# Study questions: an antibody Fv against bacterial uS10

The target is the small ribosomal subunit protein uS10 from Bacteria.

Target sequence: MLEKQKAVKAKKDTKAKLRIKLKSYDAKMLESSVGKVVGLLIKSGAEIKGPIPLPKKRKLYTVLRANFKHKDSREQFERITYARMIDVVETGSKTMEYLQNLAIPVGVMVDVKVF

The binder is an antibody Fv with a heavy chain (HC) and a light chain (LC), each numbered sequentially from its first residue.

Starting design: VH: QVQLPESGPRLVKPSETLSLTCSVSGESISRGYHLYTWIRQHPGKGLEWIGNIFDPRLTDYSPSLKTRLTISIDTSKNQFYLRLNSATAADTAVYYCAREELERSDRGSYHFAMVVWGQGTTVTVSS VL: DIVMTQSPLSLPVTPGEPASISCRSSQSLRKRSLISKYDWYLQKPGQSPQLLIYLASNRFSGVPDRFSGSGSGTYFTLKISRVEAEDVGVYYCMQSSAEPYTFGQGTKVEIK

Predicted starting complex, target first:
């Protein structure tokens, strides 16, 4: 049953040559950067799967106000890390050159894994 | 709605540089994931791809023109440019700028296609 | 360079009848990709070209469904199921599988 369902994934699927993960605290900046990376990969002649959303990570922070007399004088902040993944299943002739020249905003973390 | 008016001299003398400007109106050239492209159409002939630009480091040029050709972009002016050195009569054409936009197929594949075109500008290379 | 050869180069049509335009590439457009990087453009009289079909068979947004594209490898076809007067102009096929991108010679479609 699992083998049949995932035959495209595990046994017959094209294995990725590269995996690109993008992360950011700013969802708009992430989405813009993901689109730019997809465009760059397609222009380079690559074939891709994705972009695939990865689970976002949420952290909660509590900050004390100047007056600690009451519990409701505390404030809570959350920080959400958004993530996307792109698999490059075939590289194009210019893919590695283009990735070396990739310009991504400072607020976006890019991780490239080669297989 | 995005428009791509072309501008530049209509007459260029042989051996001089053919220079054209494409002004992008209606949207910032920095917005999105587009390729900015030059195409020309020779008199009585079909269309010829000249090249495109994604950002200043990522240009692709037609090999037959590459040694004479520079395509550049100025995001602050919202313009991109064509410079073709050592013009000859063979460079006489209607020049179009175009924007390649990323289209998705029914099967989920991505593809750049020339979705937006300028109106074209005629350049004649003649004494 | 990949040479794109269109046929016919001139196509007089009667409104309401079907039309078919073919394009042949000098090399297979499938061998370098899982998909055929092949587009169709229409240049109406006095206008700039406009996109009709991309990736061999995908109609661009706003293009009437009387237009359809098909083909793979070296042979591609654009079909118009019922030609209308507004369909006159020059049709170009284009490949973007290899640089330089190249166009066919164009097919001029006119009303008889």
């Amino acid at each position: 049953m699992l083998e049949k369902q995932k035959a495209v994934k595990a046994k017959k699927d094209t294995k990725a040559k590269l995996r690109i993960k993008l992360k950011s605290y700013d969802a708009k900046m992430l989405e813009s950067s993901v689109g730019k990376v997809v465009g760059l990969l397609i222009k380079s002649g690559a074939e891709i799967k994705g972009p695939i959303p990865l689970p976002k990570k949420r952290k909660l922070y509590t900050v004390l106000r100047a007056n600690f007399k009451h519990k409701d004088s505390r404030e809570q902040f959350e920080r959400i890390t958004y993530a996307r993944m792109i698999d490059v299943v075939e590289t194009g002739s210019k893919t590695m050159e283009y990735l070396q020249n990739l310009a991504i905003p400072v607020g976006v973390m890019v991780d490239v894994k080669v297989f | 709605q995005v428009q791509l008016p072309e501008s530049g001299p209509r007459l260029v003398k042989p051996s001089e540089t053919l220079s054209l400007t494409c002004s992008v109106s209606g949207e910032s050239i920095s917005r999105g994931y587009h390729l900015y492209t030059w195409i020309r159409q020779h008199p009585g002939k079909g269309l010829e791809w000249i090249g495109n630009i994604f950002d200043p480091r990522l240009t692709d040029y037609s090999p037959s023109l590459k040694t004479r050709l520079t395509i550049s972009i100025d995001t602050s002016k919202n313009q991109f440019y064509l410079r073709l050195n050592s013009a000859t009569a063979a460079d006489t054409a209607v020049y179009y700028c175009a924007r390649e936009e990323l289209e998705r197929s029914d099967r989920g594949s991505y593809h750049f296609a020339m979705v937006v075109w300028g109106q074209g500008t005629t350049v004649t290379v003649s004494s | 360079d990949i040479v794109m050869t269109q046929s016919p180069l001139s196509l007089p049509v009667t409104p309401g009848e079907p039309a078919s335009i073919s394009c042949r590439s000098s090399q297979s457009l499938r061998k370098r990709s899982l998909i055929s990087k092949y587009d169709w453009y229409l240049q109406k009289p006095g206008q700039s070209p406009q996109l009709l079909i991309y990736l061999a068979s995908n109609r661009f947004s706003g293009v009437p469904d009387r237009f359809s594209g098909s083909g793979s490898g070296t042979y591609f076809t654009l079909k118009i199921s019922r030609v209308e007067a507004e369909d006159v102009g020059v049709y170009y096929c284009m490949q973007s599988s290899a640089e330089p991108y190249t166009f066919g010679q164009g097919t001029k479609v006119e009303i008889k």

The structures, and every effect on binding described here, come from a structure prediction model's scoring of the interface; none of it was measured.

1. Problem: The starting design is the first incumbent. In it, HC Y33 in CDR-H1 packs on target G35 and K36, and HC L58 in CDR-H2 packs on target Y98. What does the variant Y33I + L58I do? Solution: Predicted binding is essentially unchanged, so the incumbent stays. I33 keeps G35 but drops K36, while I58 keeps Y98 and adds K43. HC Y110 also gains a side-chain hydrogen bond to the backbone of target G50. The small losses and gains probably offset each other.

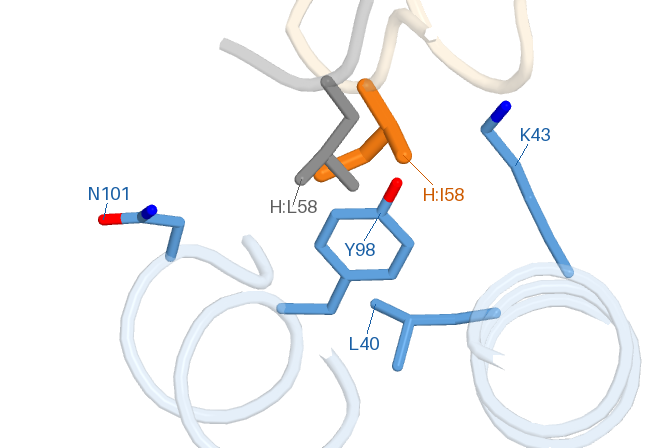
Close-up of HC L58I near target K43 and Y98, with the old side chain in gray, the new one in orange and the target's residues in blue. Here and below, any dashes link polar atoms that lie close in one sampled model; the text counts only contacts that most of the models share.

2. Problem: HC Y33 is now replaced alone, by a long, positively charged side chain: Y33R. How does the variant compare with the starting design? Solution: It ranks about level, and the incumbent is kept. R33 holds no lasting contact with the target, perhaps because its charge is repelled by target K36. Elsewhere, HC Y110 gains the hydrogen bond to the G50 backbone and loses its packing on P51. Losing the tyrosine's contacts costs little in the prediction.

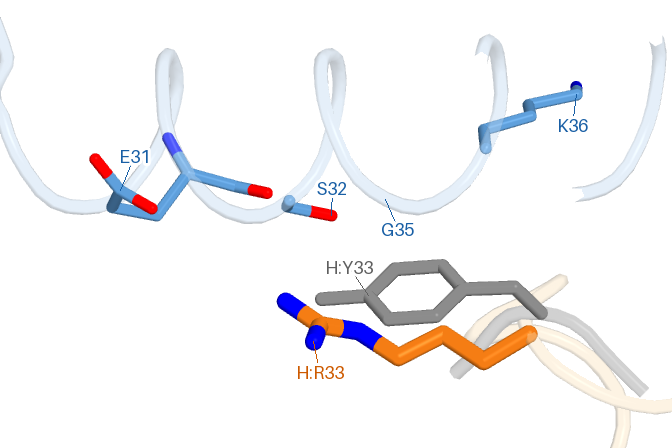
Close-up of HC Y33R, with target G35 and K36 among the residues drawn.

3. Problem: Y33F keeps the aromatic ring at HC position 33 and removes only the hydroxyl. Does this variant move the ranking? Solution: No, it scores about the same as the incumbent, which remains the starting design. F33 leaves target G35, keeps K36, and adds packing on G39 and L40. The extra nonpolar contact brings no predicted benefit, and the contacts don't show why.

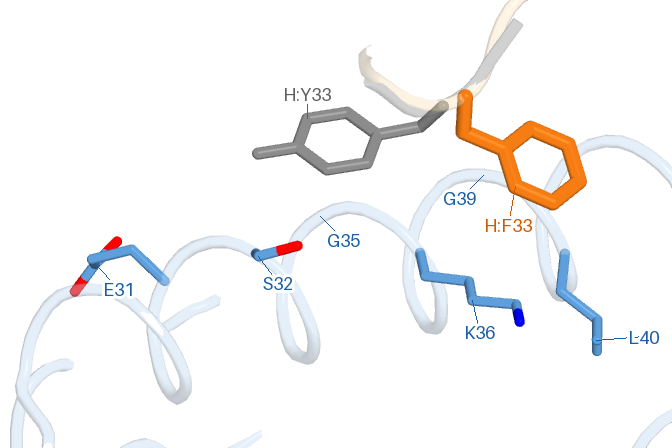
Close-up of HC Y33F, with target K36, G39 and L40 among the residues drawn.

4. Problem: HC L35 in CDR-H1 packs on target K43. HC D60 in CDR-H2 forms salt bridges with target K43 and K94 and a hydrogen bond to Y98. What follows from L35I + D60V? Solution: The variant is predicted to weaken binding, and the incumbent holds. I35 still packs on K43, but V60 has only a marginal contact with K43 and none with K94 or Y98. A likely reason is that valine has no charge to pair with the two lysines, though the two replacements are not separated here.

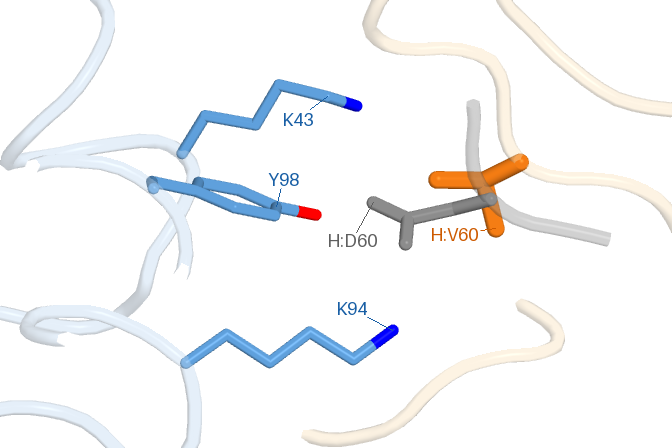
Close-up of HC D60V, with target K43, K94 and Y98.

5. Problem: HC positions 33 and 58 are changed together again, this time as Y33P + L58I. Where does the variant rank? Solution: It comes out ahead in the prediction and becomes the new incumbent. P33 packs on target G35 and G39, and I58 packs on L40, K43 and Y98. HC D55, also in CDR-H2, gains a salt bridge with K36. L58I made no difference when paired with Y33I, so proline may matter here, but it is not tested alone.

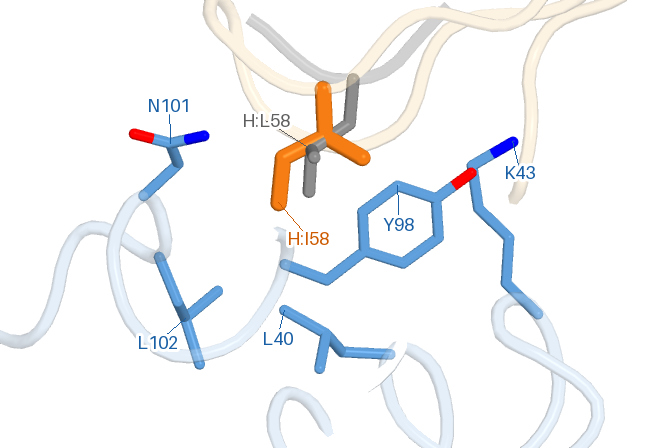
Close-up of HC L58I, with target L40, K43 and Y98 among the residues drawn.

6. Problem: In the incumbent, HC N52 hydrogen-bonds to target K43, and HC F54 packs on K36, G39, L40 and K43. Both sit in CDR-H2. What happens with N52M + F54E? Solution: The variant scores far below the incumbent, which stays. Neither new side chain is placed with confidence, so their contacts can't be read. Methionine cannot replace asparagine's hydrogen bond, and glutamate gives up the phenylalanine's nonpolar ring; either loss, or both, could contribute.

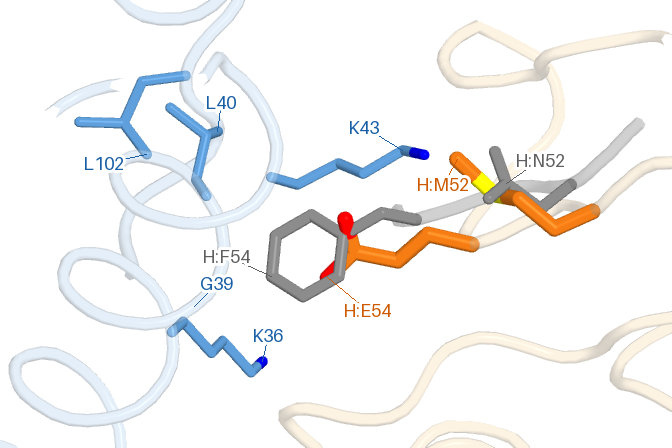
Close-up of HC N52M and F54E, with target K36, G39, L40 and K43 among the residues drawn.

7. Problem: HC R57 in CDR-H2 now hydrogen-bonds to the backbone of target N101, and HC L35 packs on K43. How does L35M + R57Y fare? Solution: The variant is predicted to bind about as well as the incumbent, which is retained. M35 still packs on K43, while Y57 makes no lasting contact. The salt bridge between LC R32 and target E90 also disappears. The arginine's hydrogen bond therefore seems to add little.

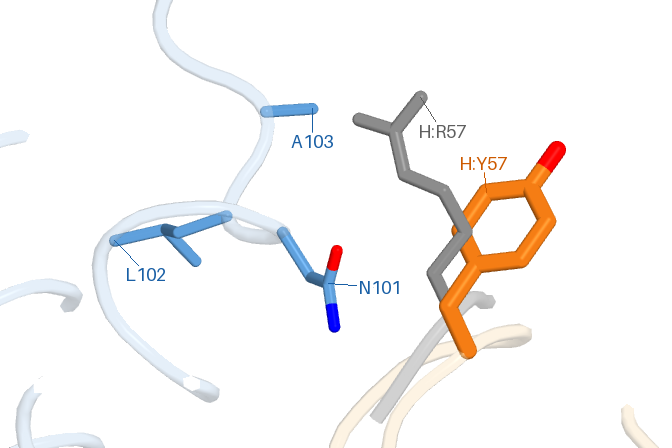
Close-up of HC R57Y, with target N101, L102 and A103.

8. Problem: R57Y returns, now joined by a replacement in CDR-H3, where HC F112 packs on target G39, I42 and K43. What is the effect of R57Y + F112S? Solution: Predicted binding is greatly reduced, and the incumbent stands. S112 keeps only a slight contact with I42. HC L102 gains packing on V38, but P33 loses G39 and D55 loses its salt bridge with K36. Since R57Y came at no cost beside L35M, suspicion falls on serine, which is probably too small and polar to replace the ring.

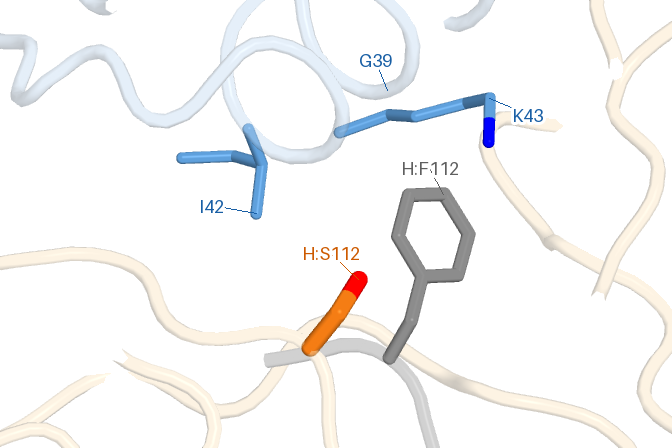
Close-up of HC F112S, with target G39, I42 and K43.

9. Problem: HC P33 packs on target G35 and G39, while LC K37 in CDR-L1 makes only slight contact with I42 and G45. What does P33Q + LC K37F do? Solution: The variant ranks worse than the incumbent, which is kept. Q33 holds G35 but loses G39, and F37 on the light chain makes no lasting contact. These changes look modest beside the predicted drop, and the pair does not show which replacement is responsible.

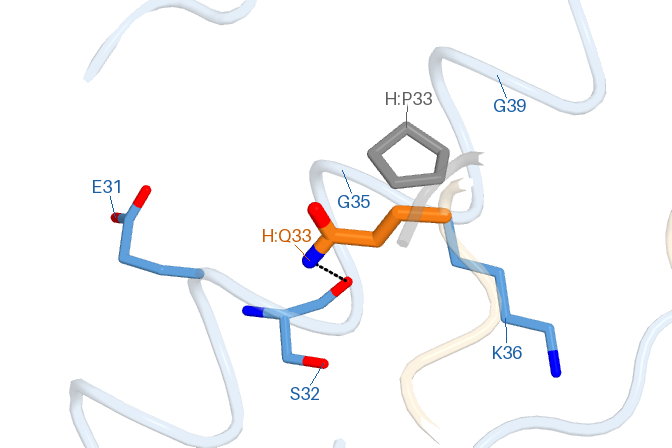
Close-up of HC P33Q, with target G35 and G39 among the residues drawn.

10. Problem: HC Y110 in CDR-H3 packs on target V38, I42 and I48. It is replaced along with F54 in the variant F54H + Y110I. Is that better or worse? Solution: Worse: the variant falls below the incumbent, which remains. H54 gains a hydrogen bond to the backbone of K36 and still packs on K36, L40 and K43, but loses G39. I110 keeps only I42. P33's contact with G39 and D55's salt bridge with K36 are lost too. The smaller isoleucine probably covers less of the target, but the blame can't be divided.

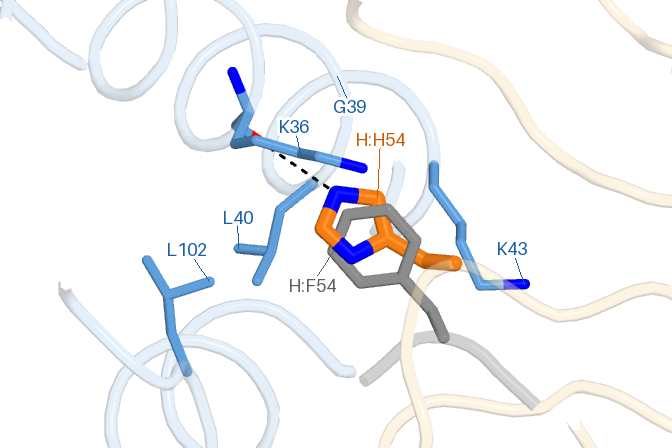
Close-up of HC F54H, with target K36, G39, L40 and K43 among the residues drawn.

11. Problem: R57F + F112W puts an aromatic side chain at HC position 57 and a larger one at 112. What does the prediction say? Solution: The variant and the incumbent score about the same, so nothing is carried forward. W112 keeps G39, I42 and K43 and adds a hydrogen bond to the G39 backbone, while F57 has no lasting contact. P33 trades G39 for K36, D60 adds packing on K94, and D55 loses its salt bridge with K36. Position 112 appears to accept a bigger aromatic ring.

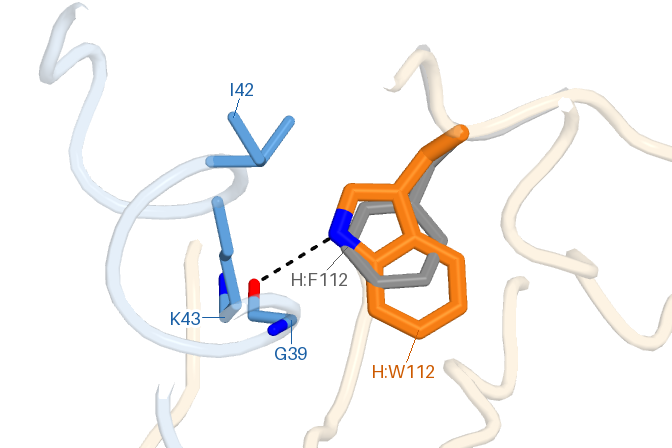
Close-up of HC F112W, with target G39, I42 and K43.

12. Problem: HC L102 in CDR-H3 packs on target I42. What changes with R57V + L102M? Solution: Very little, as predicted binding is unchanged and the incumbent stays. V57 makes only slight contact with N101, without arginine's hydrogen bond, and M102 shifts its packing from I42 to V38. One nonpolar side chain replaces another at 102, which probably explains the tolerance.

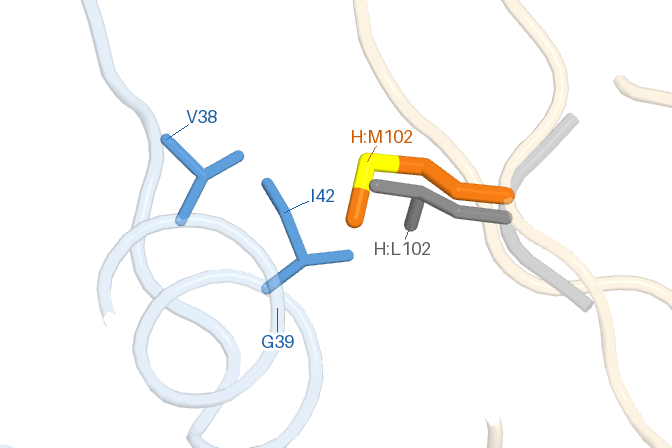
Close-up of HC L102M, with target V38 and I42 among the residues drawn.

13. Problem: F54L + Y110N alters the same two HC positions as F54H + Y110I, with different side chains. Where does it land? Solution: Level with the incumbent, which is not replaced. L54 keeps L40 and K43 but drops K36 and G39, and N110 has only slight contact with I42. D55 now packs on K36, while R57 loses its hydrogen bond to N101. Leucine may suffice at 54 because it stays nonpolar.

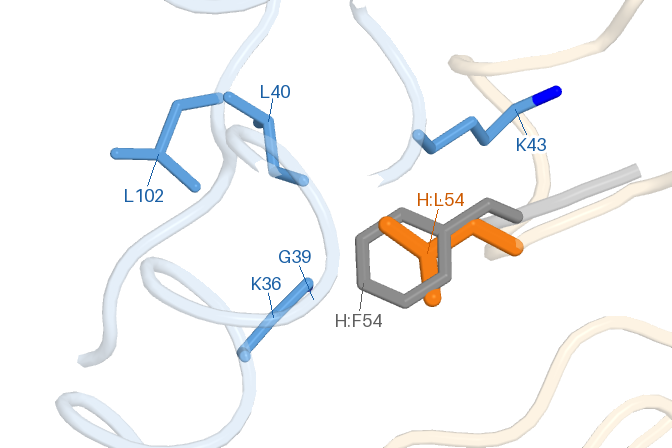
Close-up of HC F54L, with target K36, G39, L40 and K43 among the residues drawn.

14. Problem: HC F112 is replaced alone by a nonpolar side chain without a ring: F112I. Does the variant hold its rank? Solution: It does not; it comes out behind in the prediction, and the incumbent is kept. I112 still packs on G39, I42 and K43. L102 gains V38, while P33 and F54 lose G39 and D55 loses its salt bridge with K36. As those losses also appear in variants that held level, the missing aromatic ring is the likelier cause.

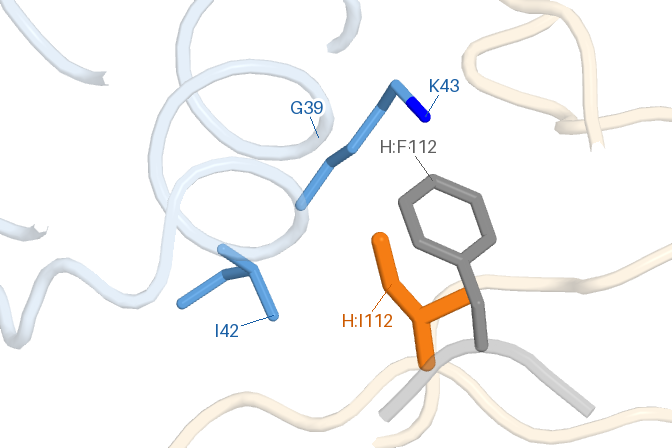
Close-up of HC F112I, with target G39, I42 and K43.

15. Problem: P33H puts a polar ring at HC position 33. What is its effect alone? Solution: There is no clear change in rank, and the incumbent stays. H33 hydrogen-bonds to target S32, both side chain and backbone, and packs on G35 and K36, but loses G39. The new polar contacts seem only to make up for what proline provided.

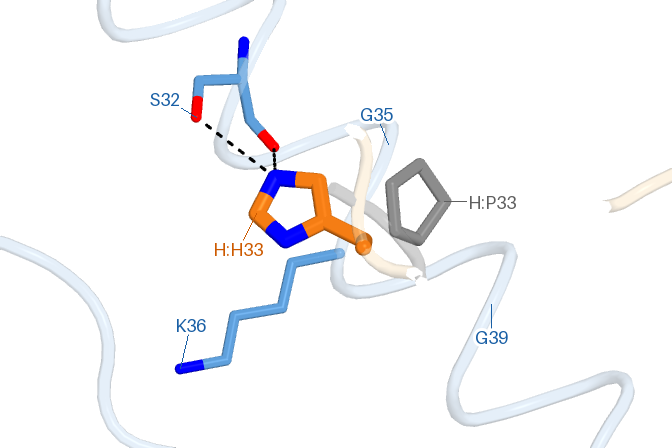
Close-up of HC P33H, with target S32, G35, K36 and G39.

16. Problem: HC Y110 is replaced alone by a long, positively charged side chain: Y110R. What does this variant do? Solution: It is predicted to strengthen binding and becomes the new incumbent. R110 keeps I42 and I48, loses V38, and hydrogen-bonds to the backbone of G50; I58 loses K43. The new hydrogen bond may help, but it is unlikely to be the whole story, since Y110 made the same bond in two early variants without any gain.

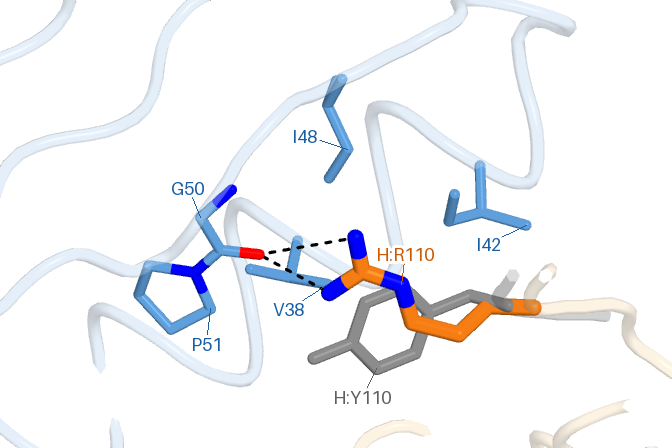
Close-up of HC Y110R, with target I42, I48 and G50 among the residues drawn.

17. Problem: HC L35 packs on target K43, and HC D55 packs on K36 and forms a salt bridge with it. What follows from L35V + D55Q? Solution: The variant ranks better and replaces the incumbent. V35 still packs on K43. Q55 gives up K36, instead packing on A103 and hydrogen-bonding to its backbone, while the backbone of HC S30 gains a hydrogen bond to K36. Glutamine's polar side chain seems to suit this spot, but the two replacements are not tested apart.

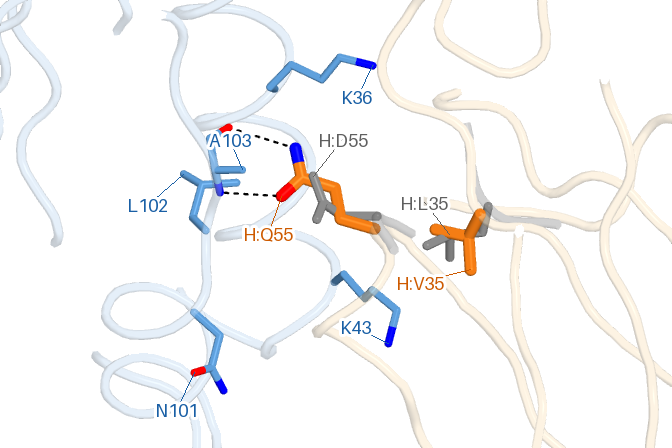
Close-up of HC L35V and D55Q, with target K36, K43 and A103 among the residues drawn.

The last variant is the overall best, predicted to rank far above the starting design. It carries HC Y33P, L35V, D55Q, L58I and Y110R.

Final design: VH: QVQLPESGPRLVKPSETLSLTCSVSGESISRGPHVYTWIRQHPGKGLEWIGNIFQPRITDYSPSLKTRLTISIDTSKNQFYLRLNSATAADTAVYYCAREELERSDRGSRHFAMVVWGQGTTVTVSS VL: DIVMTQSPLSLPVTPGEPASISCRSSQSLRKRSLISKYDWYLQKPGQSPQLLIYLASNRFSGVPDRFSGSGSGTYFTLKISRVEAEDVGVYYCMQSSAEPYTFGQGTKVEIK

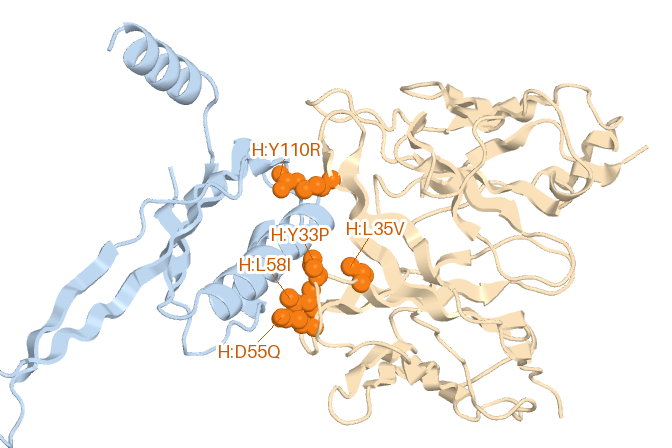
The whole final complex, with the target in pale blue, the binder in pale orange and the side chains that differ from the start as orange spheres.

What does this target want from a binder? The predictions favor a nonpolar, ring-bearing heavy-chain center set against a lysine-rich surface. At HC 112 they favor an aromatic side chain: tryptophan holds level with phenylalanine, isoleucine falls behind, and serine does much worse in a pair. HC 54 seems to want a nonpolar group, though every test there came with a second replacement. HC 35 and 102 accept various nonpolar side chains.

Near target K43 and K94, an acid at HC 60 looks worth keeping, as does N52 beside K43, though neither was tested alone. Arginine is favored at HC 110, and glutamine at 55 is promising alongside V35. HC 33 is tolerant, with proline doing best beside I58, and R57 appears dispensable. On the light chain, R32 and E99 pair with target E90 and K94, but neither was ever replaced.

The predictions advise against losing the ring at 112, or combining methionine at 52 with glutamate at 54. They also caution against judging by contacts alone, since several variants gained or lost them without changing rank.